The target was the sulfur carrier subunit of a bacterial molybdopterin synthase, a small protein that delivers sulfur during molybdenum cofactor synthesis. Its site combined a strand surface of aromatic and small side chains with bordering loops, several arginines and the C-terminal tail. The binder was a helical miniprotein of 78 residues.

Target sequence: MRVRYFAWLRSRLNRAEEAVAPPPGVTTLNGLIDYLATLSPGHAAVFEDRSVIRAAINQVFADLDASFAPGDEVAFFPPVTGG

Starting binder sequence: MSKMEVIKEYMEELYERAKKKDPELAERVLRYAKSGKNEKQAEEVLEMVFIMVLDEIDDPAVKELFEKAKRELRRARQ

Modelled complex:
Amino acid sequence: MRVRYFAWLRSRLNRAEEAVAPPPGVTTLNGLIDYLATLSPGHAAVFEDRSVIRAAINQVFADLDASFAPGDEVAFFPPVTGG
Amino acid sequence: MSKMEVIKEYMEELYERAKKKDPELAERVLRYAKSGKNEKQAEEVLEMVFIMVLDEIDDPAVKELFEKAKRELRRARQ
């Protein structure tokens, strides 16, 4: 599957996207974040506070308890600026 | 002007600017734009699509457009 990163996530991870193969049983965005956080210290830092992250599955915004399928694209964004 | 009308106008302008520089990016703008089904979702989609476009093309005119959109959406919050 493919993961895309935007804004400060992109800059802190120094990548706009990456291909990942999460283990079997990783089916929710929360589970995906848990897995991604294990990949490096940079990933762990970016995902430390998931409450400030928004996610989309195949360009449709979703809550972090939503499930994705094999072959989906998941994108992570910062929250919209607090006004 | 309603908040939905403001969102639609900015999304259309963002699409046109993206299309001039990167047609593939503009296609992604269209796909994200369809995901906002209500006013709250549509506002969030607009802001995140701006973020996506600015990551890819870093255009000062798009940056100014985003700042203007944020101001107008705050005023149209009612």

All structures and outcomes here were computed, with a predicted complex standing in for any experiment.

In the starting model, binder helix 2 lay along the target's Q59 and V60, with its R28 near the target's R4. Helix 3 covered the target's F6, F61 and F77 and reached R10 and V80. Each mutant was made from, and compared with, the best design so far, called the reference.

The first mutant combined R to K at position 28 with M to G at position 48, and ranked worse. The binder's M48, in helix 3, had rested against the target's R54, F61, F77 and V80. Glycine would leave that space empty and could loosen the helix, but the mutant could not be placed reliably on the target, so this remained an inference.

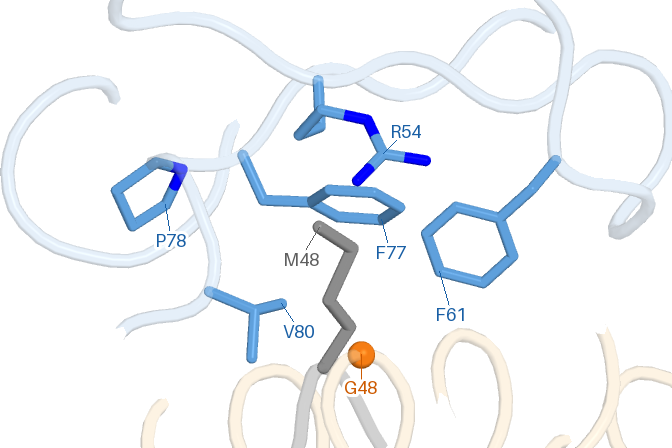
M to G at position 48 near the target's R54, F61, F77 and V80, with the old side chain gray, the new one orange and target residues blue. Here and below, any dashes link polar atoms that lie close in one sampled model; the text goes by what most predictions agree on, which may be fewer bonds.

R to K at position 28, paired with R to W at position 31, was predicted to be harmful. In helix 2, the binder's R31 had hydrogen-bonded to the target's Q59, a bond a bulky indole might not reproduce, while lysine kept a positive charge at 28. No dependable model of the complex emerged.

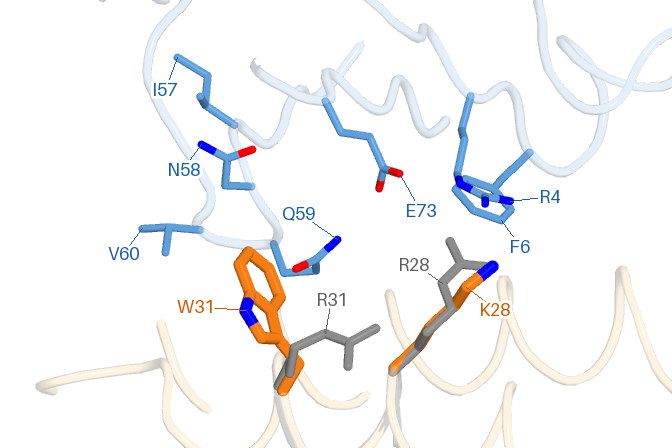
R to W at 31 and R to K at 28, laid onto the earlier design's pose, near the target's R4, N58, Q59 and V60.

With R to K at position 28 and L to G at position 54, the binder ranked worse. Its L54, in helix 3, had made no lasting contact with the target, so any cost of glycine may have fallen on the fold. The binding mode was again uncertain, and since the lysine was never tested alone, its share could not be separated.

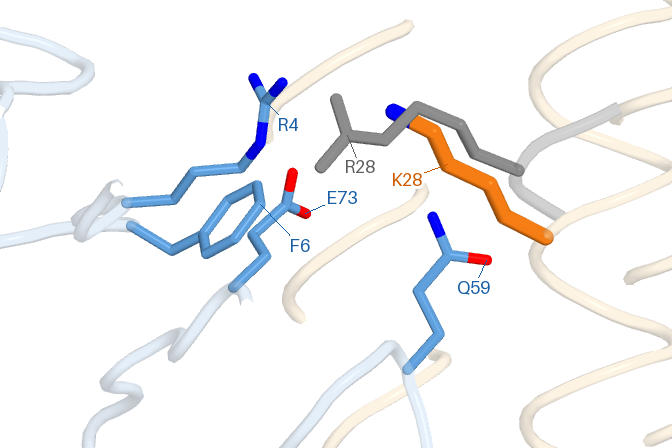
R to K at position 28 beside the target's R4, F6, Q59 and E73.

S to E at position 35 and D to M at position 55 were together predicted to destabilize the complex. Both original residues had hydrogen-bonded to the target's backbone, S35 of helix 2 at Q59 and D55 of helix 3 at A7. Glutamate may have been too long for the first role, and methionine lacked the carboxylate for the second, though the model was too uncertain to show either.

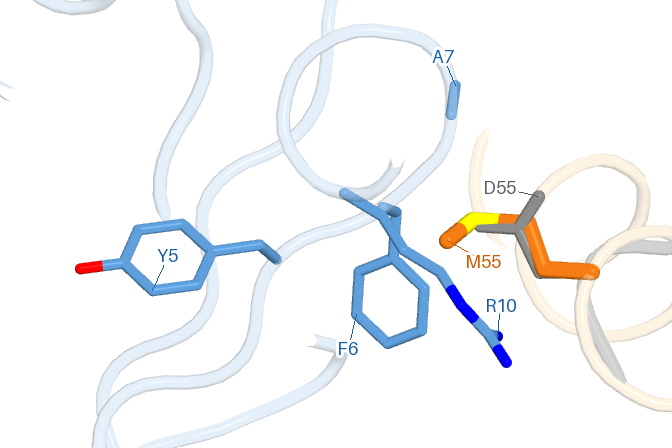
D to M at position 55, laid onto the earlier design's pose, near the target's F6, A7 and R10.

A triple mutant, Y to F at position 32, E to I at 44 and D to K at 55, ranked worse. The binder's Y32, in helix 2, had leaned on the target's Q59 and F77, and E44, in helix 3, had only grazed V80. Lysine at 55 would bring a positive charge toward the target's R10, a plausible liability, but no trustworthy placement was found.

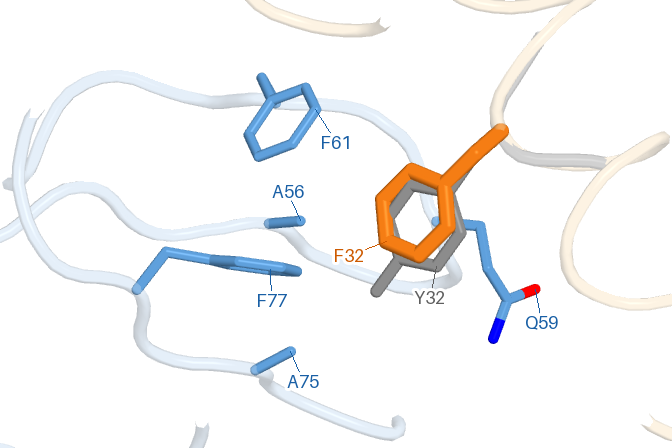
Y to F at position 32, laid onto the earlier design's pose, near the target's A56, Q59 and F77.

K to A at position 20 with E to G at position 47 was predicted to be helpful, and this mutant became the reference. Position 20, in helix 1, stayed clear of the target. In helix 3, E47 had pressed on the target's V80, which glycine hardly reached. The binder's M48 also left V80, but Q41, I51 and F66 gained contacts with F61, F77 and V80, respectively. Removing a charged side chain beside the valine may have let the binder settle differently.

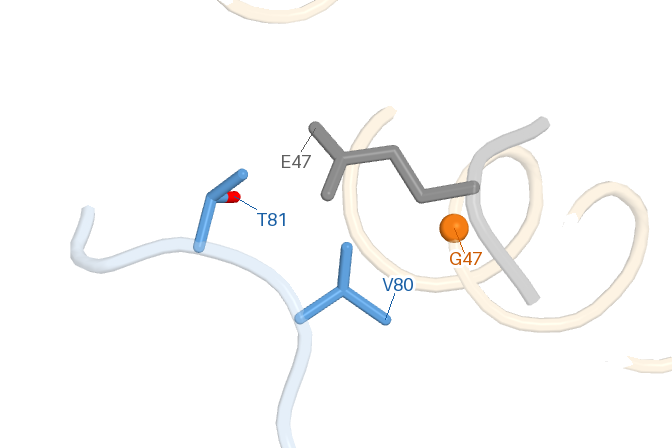
E to G at position 47 beside the target's V80 and T81.

The next mutant carried Y to L at position 32 and K to R at position 40. It ranked better, and both swaps were kept. The tyrosine had lain against the target's A56, Q59 and F77; leucine touched only Q59, but its backbone now hydrogen-bonded to that residue's backbone. A smaller side chain perhaps let helix 2 approach more closely. Neither residue at 40, in helix 3, held a contact at this stage.

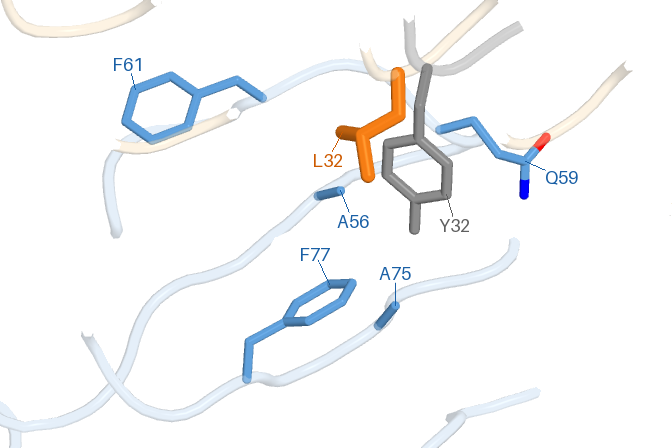
Y to L at position 32 among the target's A56, Q59, F61 and F77.

R to Q at position 28, I to W at 51 and E to W at 56 were jointly predicted to stabilize the complex, giving a new reference. Glutamine replaced a like-charge encounter with the target's R4 by a hydrogen bond. In helix 3, I51 had touched the target's F6, F77 and P78, whereas the broader W51 spanned A7, F77, P78 and G83. W56 gave up a salt bridge to R10 and merely brushed R4. The binder's E44 also gained a hydrogen bond to the backbone of V80. The net gain could not be assigned to any one swap.

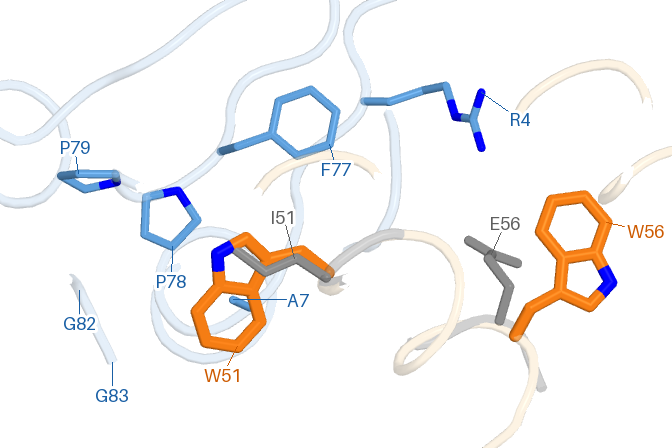
I to W at 51 and E to W at 56, with the target's R4, A7, F77, P78 and G83.

V to I at position 6, L to Y at 32 and W to I at 51 produced a mutant that ranked far worse. Binder position 6, in helix 1, remained outside the interface. Tyrosine regained the target's A56 and F77 but lost the backbone bond with Q59, and isoleucine reached only P78 and V80. Touching more residues at 32 apparently did not make up for these losses.

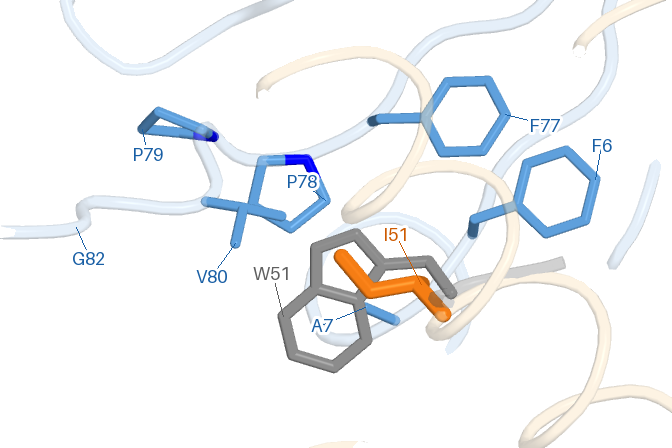
W to I at position 51 near the target's A7, F77, P78 and V80.

Swapping Q to D at position 28, V to N at 45 and G to W at 47 was predicted to be very harmful. Aspartate might have complemented the target's R4, but asparagine put a polar group where V45, in helix 3, had met F61, and tryptophan added bulk beside V80. With no credible complex to inspect, the cause stayed open.

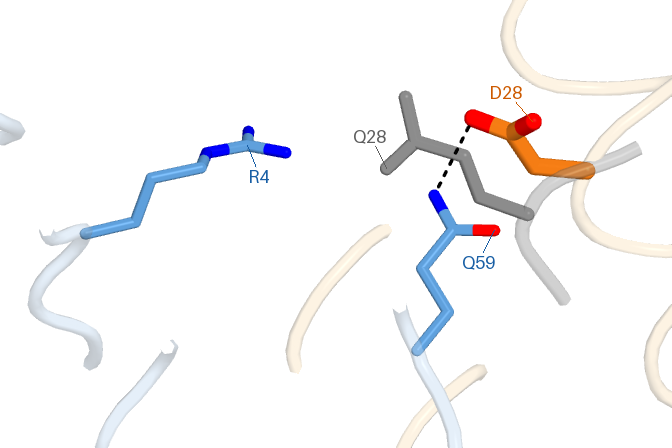
Q to D at position 28 near the target's R4 and Q59.

The single swap W to E at position 56 ranked better and was carried forward. Glutamate restored the salt bridge to the target's R10 in place of a glancing contact with R4. The binder's D55 recovered its bond to the A7 backbone, and M52 returned to F77. The earlier triple mutant had therefore probably improved in spite of its tryptophan at 56.

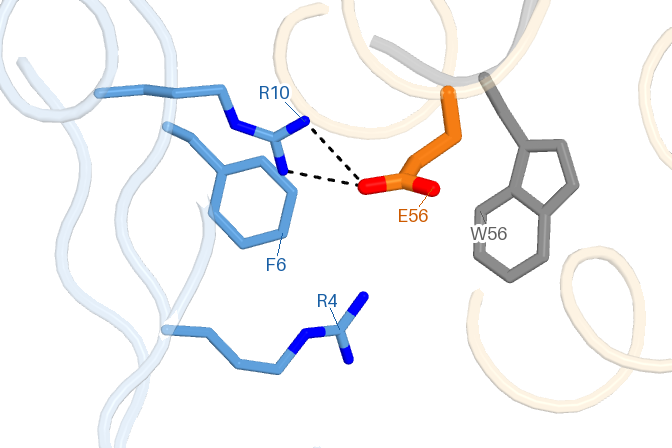
W to E at position 56 with the target's R4, F6 and R10.

E to R at position 44, on its own, was predicted to destabilize the complex strongly. The binder's E44 had lain against the target's R54 and F61, forming a salt bridge with R54 and a hydrogen bond to the V80 backbone. Arginine kept the packing but lost both polar links and faced R54 with a like charge, the likely source of the penalty.

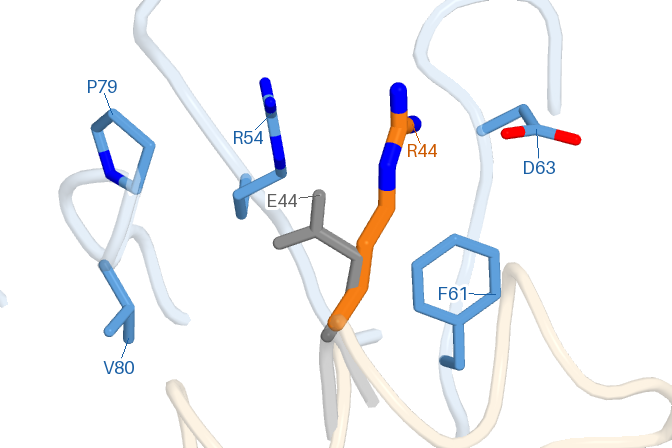
E to R at position 44 among the target's R54, F61, D63 and V80.

A mutant with Q to R at position 28, W to I at 51 and F to M at 66 ranked worse. Arginine formed a salt bridge with the target's E73 but again stood near R4. Isoleucine picked up F6 and V80 while abandoning A7, G82 and G83, and M66, in helix 4, met V80 more fully than phenylalanine had. The binder's E56 lost its bridge to R10. The new contacts seemed poor compensation.

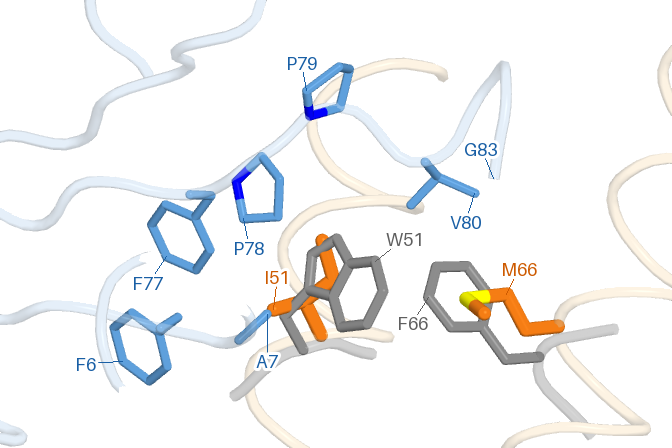
W to I at 51 and F to M at 66, near the target's F6, F77, P78, V80 and G83.

Q to R at position 28, R to A at 40 and K to R at 70 were predicted to be harmful in combination. R28 again reached the target's E73 at the price of its nearness to R4. R70, in helix 4, hydrogen-bonded to the backbone of V80 and G82, where lysine had scarcely made contact. However, alanine removed a salt bridge that R40 had by now formed with the target's D63, and the link from E56 to R10 also vanished, which may have outweighed the gains.

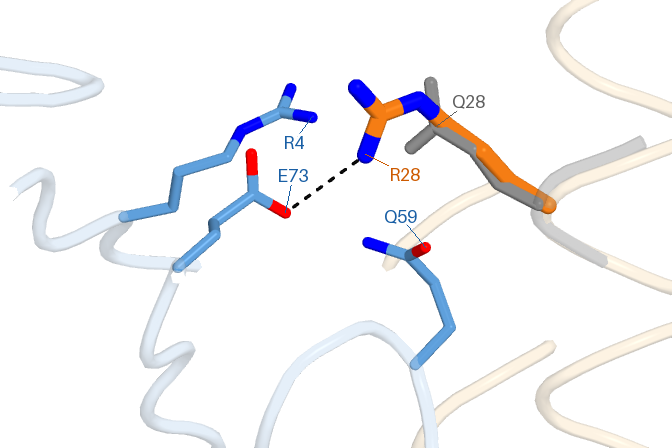
Q to R at position 28 with the target's R4, Q59 and E73.

E to D at position 44 ranked worse. Aspartate preserved the salt bridge with the target's R54 and the contact with F61 but, one methylene shorter, missed the V80 backbone. The binder's R40 also lost D63, and W51 lost F77. Reach thus appeared to matter here as well as charge.

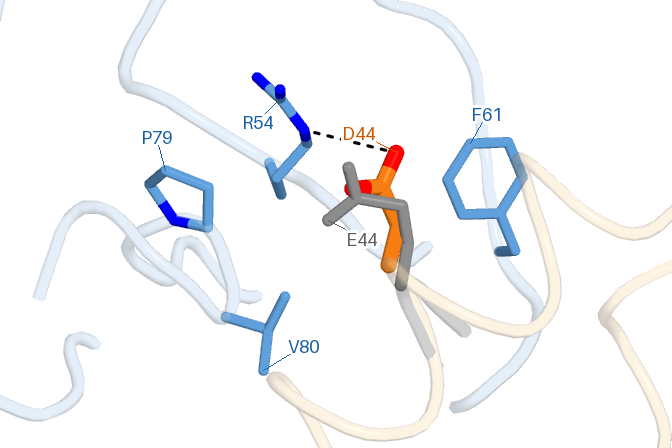
E to D at position 44 near the target's R54, F61 and V80.

With R to L at position 31, L to A at 32 and E to R at 56, the binder ranked far worse. L31 touched the target's V60 but gave up the arginine's hydrogen bond to the N58 backbone. A32 lost the backbone bond with Q59 and most of its contact there, and R56 found no partner in place of R10. Polar anchors disappeared from both helices at once, a likely reason for the large drop.

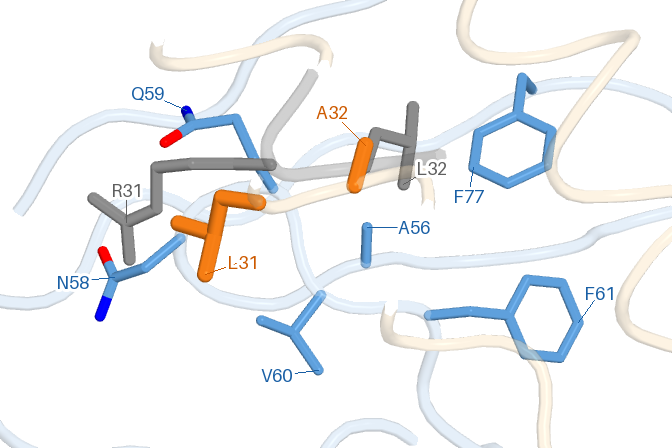
L to A at 32 and R to L at 31, along the target's N58, Q59 and V60.

L to R at position 32 with R to A at position 40 was predicted to be highly harmful. R32 still touched and hydrogen-bonded to the target's Q59, but the pairing of backbones was gone, as was the bridge from position 40 to D63. The binder's Q28 lost R4 and Q59, and S35 lost its bond to the F61 backbone, suggesting that helix 2 had shifted.

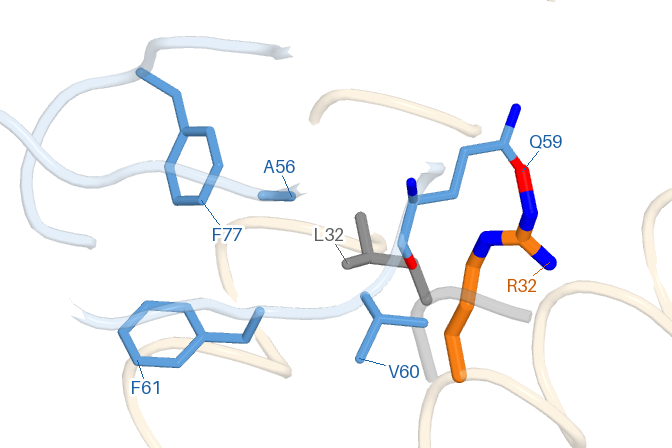
L to R at position 32 among the target's A56, Q59, V60 and F77.

The best design overall was the reference obtained by returning position 56 to glutamate. It ranked far better than the start and had a confidently predicted interface, carrying A20, Q28, L32, R40, G47 and W51 as its changes.

Final binder sequence: MSKMEVIKEYMEELYERAKAKDPELAEQVLRLAKSGKNERQAEEVLGMVFWMVLDEIDDPAVKELFEKAKRELRRARQ

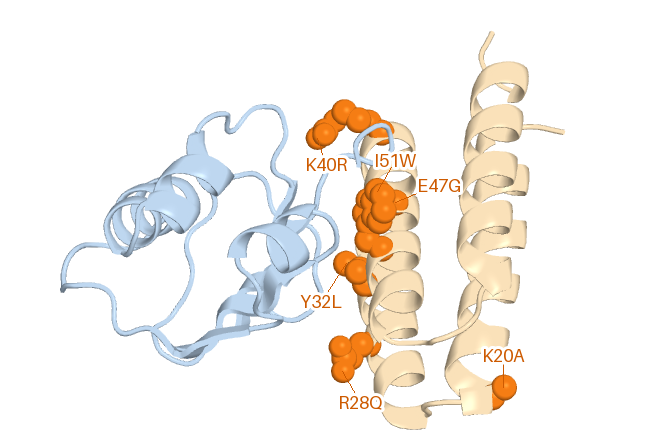
The final complex, with the target pale blue, the binder pale orange and side chains that differ from the start shown as orange spheres.

Taken together, the predictions favored a nonpolar core on helix 3, with V45, M48 and M52 covering the target's F61, F77 and F6, and a broad aromatic ring at 51 reaching P78 and the terminal glycines. Around it they favored acids facing the target's arginines. Single swaps gave the firmest support, for glutamate at 56 opposite R10 and glutamate at 44, long enough to engage both R54 and the V80 backbone. Evidence from combined swaps pointed to aspartate at 55, arginine at 40 opposite D63, and little bulk at 47. Along helix 2, the preferred arrangement had neutral glutamine at 28 beside R4, leucine at 32 with its backbone paired to Q59, and R31 and S35 bonding to the same loop. The changes to avoid, by these predictions, were positive charges facing R4, R10 or R54, a smaller residue at 48 or 51, and swaps that added contacts at the expense of hydrogen bonds to the target's backbone.